# Tuning a nanobody against a BrnT family toxin

The target is a bacterial toxin of the BrnT family: MEFEWDEEKNTANQRKHQISFEEATEVFCYPTHETVDSRLEYGEERFIVIGRNSKMLILTVVYTEREARIRIISARRANKQEERLYYEYCTQTY

The starting design is a 123-residue nanobody: EVQLLESGGGEVQPGGSLRLSCAASGFTVSSRTMSWYRQAPGKQREWVSTIMILGITHYAESVKGRFTISRDNAKNTLYLQMSSLRAEDTAVYYCAKGKGFGAFIHPSDYDYWGQGTLVTVKP

Folding the sequences together gives this model.
Amino acid sequence: MEFEWDEEKNTANQRKHQISFEEATEVFCYPTHETVDSRLEYGEERFIVIGRNSKMLILTVVYTEREARIRIISARRANKQEERLYYEYCTQTY
Amino acid sequence: EVQLLESGGGEVQPGGSLRLSCAASGFTVSSRTMSWYRQAPGKQREWVSTIMILGITHYAESVKGRFTISRDNAKNTLYLQMSSLRAEDTAVYYCAKGKGFGAFIHPSDYDYWGQGTLVTVKP
Repeated sequence: MEFEWDEEKNTANQRKHQISFEEATEVFCYPTHETVDSRLEYGEERFIVIGRNSKMLILTVVYTEREARIRIISARRANKQEERLYYEYCTQTY
Repeated sequence: EVQLLESGGGEVQPGGSLRLSCAASGFTVSSRTMSWYRQAPGKQREWVSTIMILGITHYAESVKGRFTISRDNAKNTLYLQMSSLRAEDTAVYYCAKGKGFGAFIHPSDYDYWGQGTLVTVKP
């Protein structure tokens, strides 16, 4: 199982959001809250994951699956509402 | 068609060990988040352990240090090695396939479930 991305998009994401796609992959190492992104874009399904990195930053990462690989589309710091959703998800008892 | 088939359950004395297996078909076990859940009689289904696509594992506090989740990609099989078993571990154990790749801890994040295998730890 591998991660992939467009390197030009990775560079642009770092300039805009100060988050690299390499760093964004860390969210998959910790609990995540995930939904499907069904906005008006054509093409494959996209997933929106709220997770944390190793430095306790909460990130919102958009990705898709391609041939058993995870393709990272964008990554940014979560806003306050997303952070609250993430912590609520992580503290629910099952 | 996605199918999950658990096996390896049975009766065991307290302190004993069992290895549960979950044979998967219709997908590759390393391509999605996979978990074990259990349900004791009269109780709600309880999360036991998760293995993520990168091989990172998570455990419920009640089983940490006693249970080990793993997978064998060549056999397309998920495992739960259980040791130091206690009466409270008596339950039907289920494997579950995640809807995606995240570290899912809620049952609603899983779209396919096996039929379960019974583990009984004698008093």

Every structure and every effect on binding here is computed by a prediction model, not measured. Numbering is sequential along each chain and follows no antibody scheme.

At the start, the binder's CDR2 residues M52, I53, L54 and I56 lie against target F28, I70, F3 and C29, respectively. In CDR3, F101 rests on target Y63, E65 and I70, A103 pairs its backbone with target T32, and F104 touches target E34. Binder I105, H106, P107 and D109 gather around target Y89 and Y94. Each round makes replacements in the parent, the best design so far, and is judged against it.

1. S31→Y + M52→R is predicted to weaken binding. Binder S31, in CDR1, has no steady partner in the parent, while M52 lies on target F28. A charged arginine may suit that aromatic surface poorly, but the variant cannot be placed reliably, so the cause stays open.

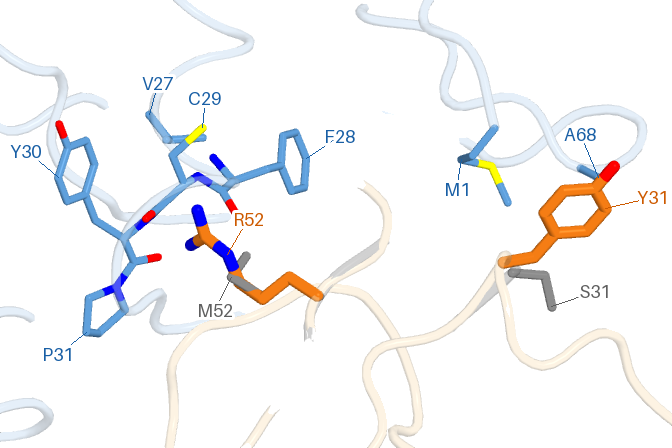
S31→Y + M52→R, overlaid on the parent's pose near target M1 and F28, with old side chains gray, new ones orange and target residues blue. The close-ups each come from a single predicted structure, whose polar contacts are dashed; the discussion ignores those that don't recur across predictions.

2. With I53→V + G102→L, computed binding goes down. Valine shortens a side chain that meets target I70, and leucine adds bulk where glycine skims target T32 and E34. Crowding is plausible, though there is no dependable model of the complex to confirm it.

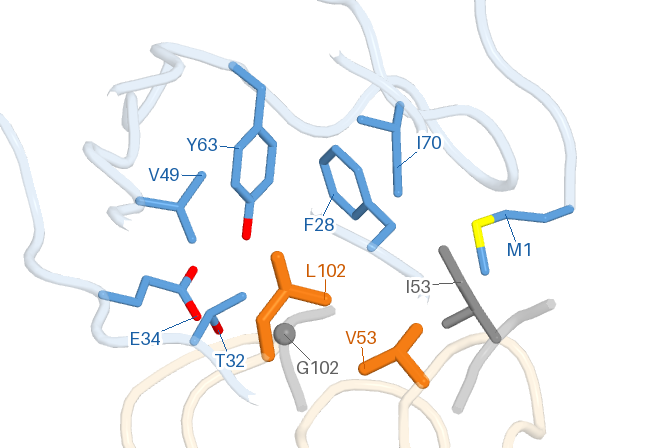
I53→V + G102→L near target T32, E34 and I70.

3. S30→N + F101→N + A103→T + D109→I is inferior by the score. Binder S30 has no regular contact to lose, but the other replacements remove the ring on target Y63, add polarity beside target P31 and delete a hydrogen-bond partner of target Y89. The variant's position is uncertain, and no single replacement can be blamed.

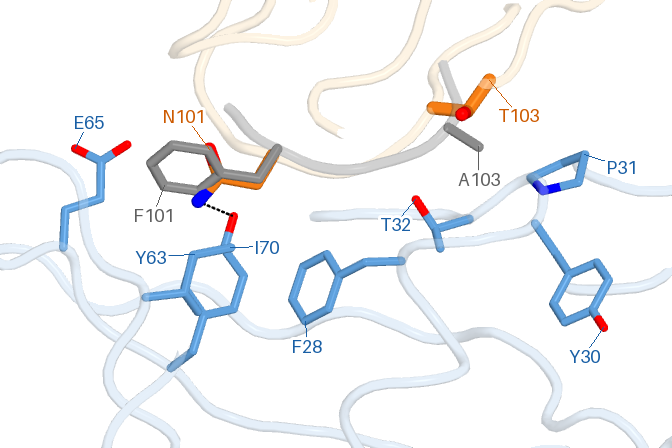
F101→N + A103→T near target P31, T32, Y63 and I70.

4. M52→G + A103→V is predicted to stabilize the complex and becomes the parent. Glycine gives up the contact with target F28, which binder L54 picks up, and binder F101 now reaches target M1. Valine keeps the backbone bonds to target T32 and covers target Y30 as well as P31. Either the freed space or the extra nonpolar contact could be responsible.

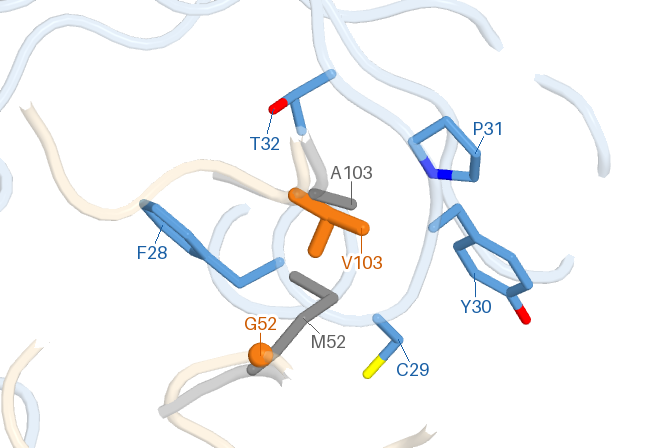
M52→G + A103→V beside target F28, Y30, P31 and T32.

5. S31→T raises computed binding and is kept. Threonine adds a methyl group to this CDR1 position, yet both side chains only graze target M1. The contacts do not explain the gain.

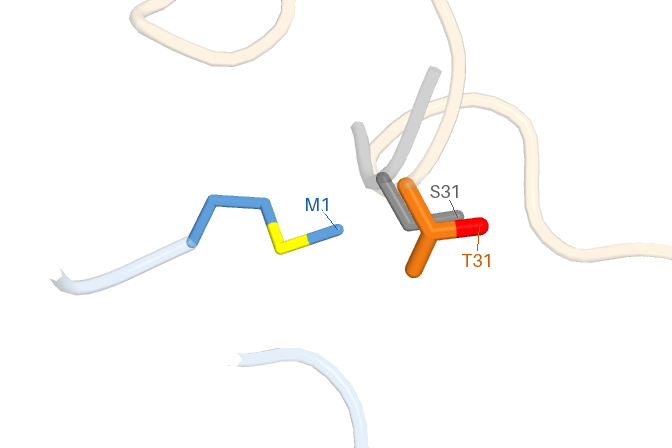
S31→T beside target M1.

6. I105→F is superior by the score and is carried forward. The backbone still hydrogen-bonds to target Y89, while the side chain trades contact with that tyrosine for target P31. Aromatic rings often sit well against proline, which may be the advantage here.

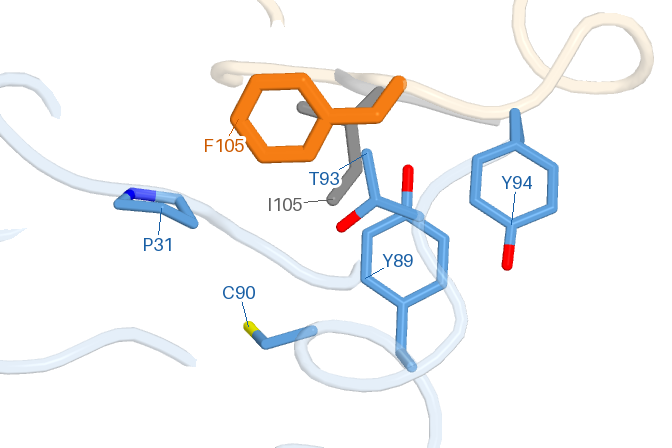
I105→F among target P31, Y89 and Y94.

7. I53→V + G102→R + F105→I + H106→N is predicted to destabilize the complex greatly. The set trims a side chain touching target M1, F28 and I70, puts a long charged residue in place of glycine, undoes round 6 and removes the histidine bonded to the backbone of target Y89 and Q92. No trustworthy arrangement emerges to tell these effects apart.

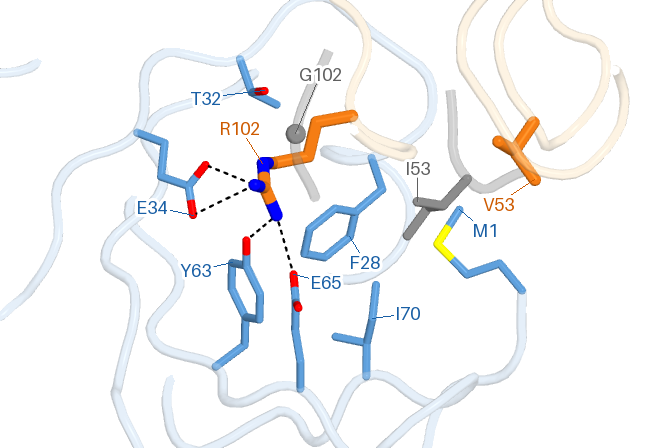
I53→V + G102→R near target F28, E34, Y63 and I70.

8. With I53→V + L54→F + F101→K + V103→Y, computed binding falls sharply. The new aromatic rings touch more of the target, and both the lysine and binder R32 form salt bridges with target E65. However, binder position 53 loses target F28 and I70, position 101 loses target M1 and F47, and F105 loses its backbone bond to target Y89. Added contacts need not make up for those they displace.

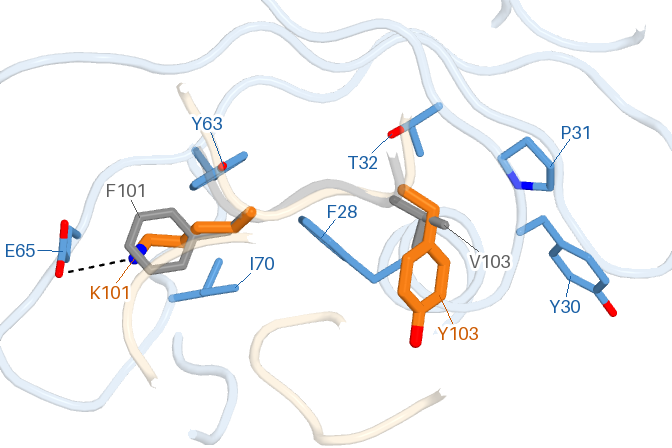
F101→K + V103→Y near target F28, Y30, Y63 and E65.

9. T31→S + H58→N + V103→G + F105→L is far inferior by the score. Glycine loses the contact with target Y30 and P31 and the backbone-to-backbone bond with target T32. Leucine leaves target P31 for Y89 and C90, while binder positions 31 and 58 ease away from the target. Stripping side chains from around target P31 is a likely cost, although binder F104 moves onto it.

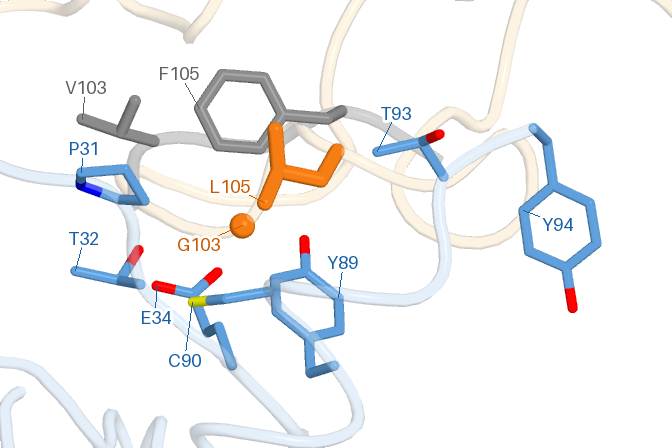
V103→G + F105→L near target P31, T32, Y89 and C90.

10. V103→I is predicted to weaken binding, so the round 6 design remains the parent. Isoleucine meets the same target residues, Y30 and P31, and keeps the bonds to target T32. Its extra carbon finds no new partner, and the contacts show no clear reason for the loss.

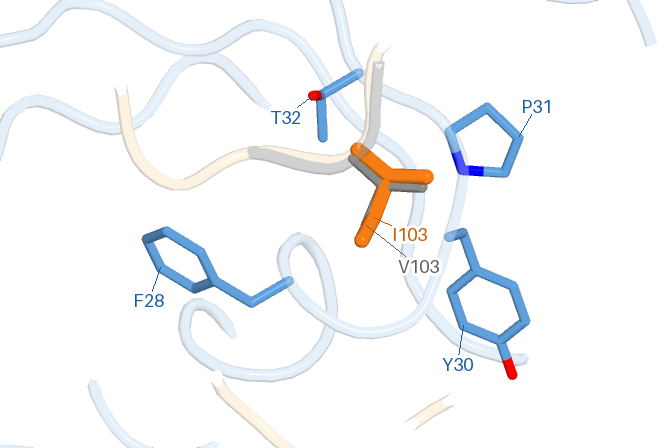
V103→I beside target Y30, P31 and T32.

11. I53→V + F101→A + V103→I + F104→V is predicted to strengthen binding, and all four are kept. Alanine retains target Y63 and touches target F28, which binder V53 releases. Binder I103 now reaches target C29, while V104 only brushes the surface. With the ring at 101 gone from target E65, binder T31 hydrogen-bonds to that glutamate and binder R32 forms a salt bridge with it. Removing bulk may let CDR1 approach. Isoleucine at 103, unfavorable alone, either fits this setting better or is carried by its companions.

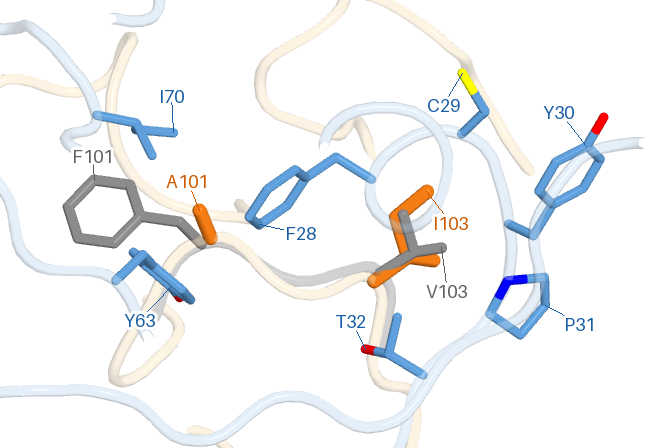
F101→A + V103→I near target F28, C29, P31 and Y63.

12. I103→P lowers computed binding. The backbone bonds to target T32 survive, but the side chain exchanges target C29 and P31 for F28 and T32, and binder V53 loses target I70. The rigid proline may bend the loop into a less suitable fit.

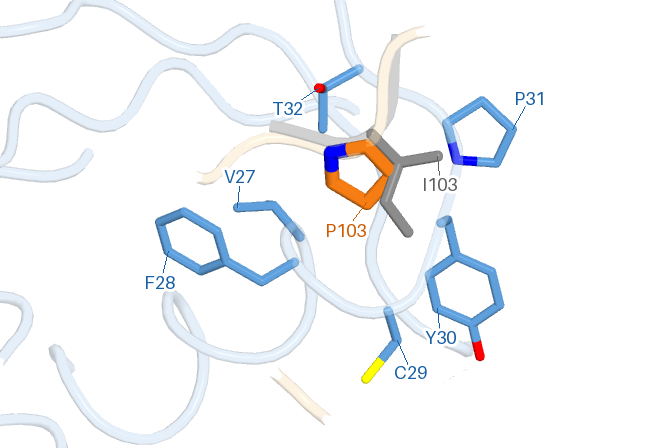
I103→P beside target F28, C29, P31 and T32.

13. V29→F + T31→S + H58→F + K99→R is superior by the score and becomes the parent. Binder F58, in CDR2, settles against target P31, where histidine had no steady contact. Binder S31 keeps the hydrogen bond to target E65, and binder T28 adds its own. Arginine lies on target V36 as lysine did, and binder F29 finds no lasting partner. The gains at target P31 and E65 may outweigh the CDR2 contacts lost at target C29 and I70, but no replacement is tested alone.

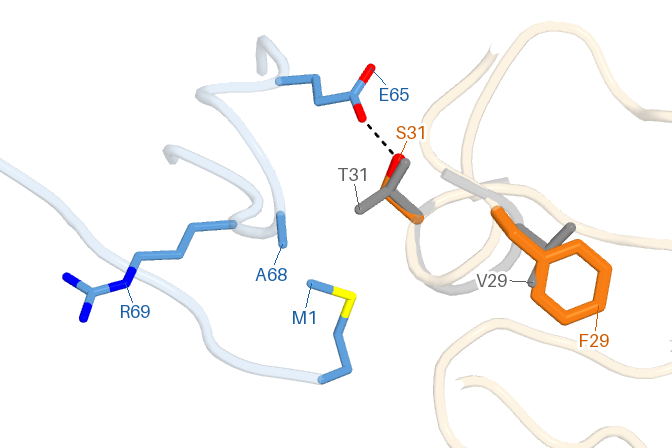
V29→F + T31→S near target M1, E65 and A68.

14. V53→Y + A101→L + F105→M + D109→L is predicted to weaken binding greatly. Binder Y53 and L101 gain nonpolar contacts, but M105 only skims target P31 and Y94, and L109 cannot make aspartate's hydrogen bond to target Y89. CDR1 also loses part of its hold on target E65. Losses at several sites probably add up.

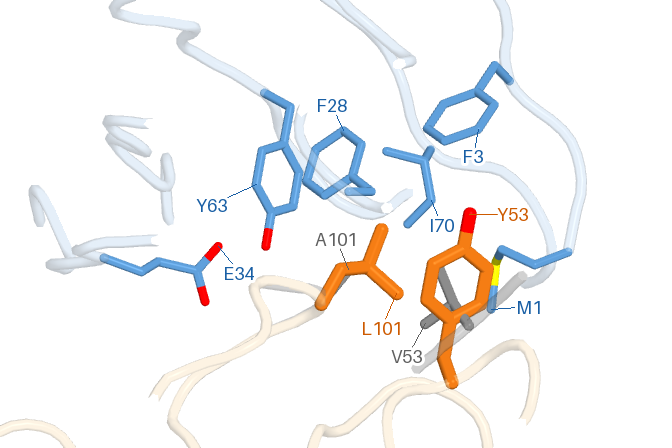
V53→Y + A101→L near target M1, F3, F28 and Y63.

15. A101→F is predicted to destabilize the complex. The restored ring reaches target M1 and E65, but binder T28 loses its hydrogen bond to that glutamate and binder S31 no longer lies against it. The backbone bond from binder G100 to target E34 also goes. This single replacement suggests that, in this parent, a small residue at 101 leaves room for its neighbors' polar contacts.

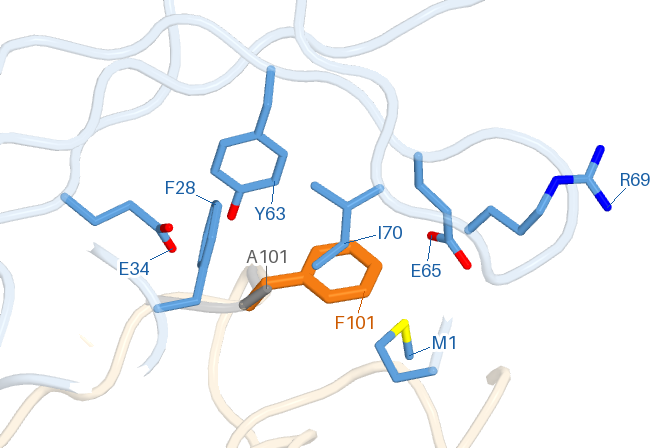
A101→F among target M1, E34, Y63 and E65.

16. With A101→F + V104→G, computed binding goes down steeply. Binder T28 and S31 lose the same contacts with target E65 as in round 15, so the larger drop points to the glycine. Valine at 104 hardly touches the target, and its contacts explain little. Glycine may make the loop too flexible.

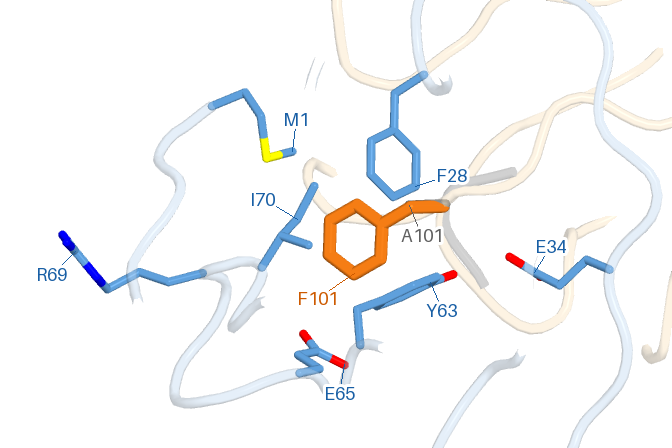
A101→F near target F28, Y63, E65 and I70.

The best design is that of round 13. It is far superior to the start by the score, and its interface is predicted with confidence. It carries V29→F + M52→G + I53→V + H58→F + K99→R + F101→A + A103→I + F104→V + I105→F, with position 31 back at serine.

Its sequence is: EVQLLESGGGEVQPGGSLRLSCAASGFTFSSRTMSWYRQAPGKQREWVSTIGVLGITFYAESVKGRFTISRDNAKNTLYLQMSSLRAEDTAVYYCAKGRGAGIVFHPSDYDYWGQGTLVTVKP

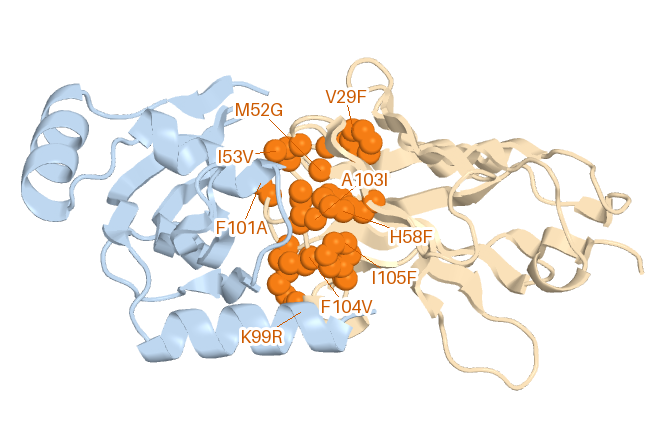
The final complex, with the target pale blue, the binder pale orange and side chains that differ from the start as orange spheres.

Against this target, the predictions favor a CDR3 whose backbone, at positions 100 to 103 and 105, hydrogen-bonds to target T32, E34, Y63 and Y89. They favor nonpolar cover around target P31: a branched valine or isoleucine at binder 103, depending on its neighbors, phenylalanine at 105 and, less certainly, phenylalanine at 58. Alanine at binder 101 appears to leave target E65 open to the hydroxyls of binder T28 and S31 and the positive charge of binder R32. The best design also keeps nonpolar V53 and L54 on the patch formed by target M1, F3 and F28, and polar H106 and D109 against target Y89.

The predictions disfavor proline at binder 103, a ring at 101 once CDR1 engages target E65, and glycine at 104 alongside that ring. Bulky residues at binder 102, glycine or tyrosine at 103, and nonpolar replacements of D109 also look worth avoiding, though each appears only in combination with other changes.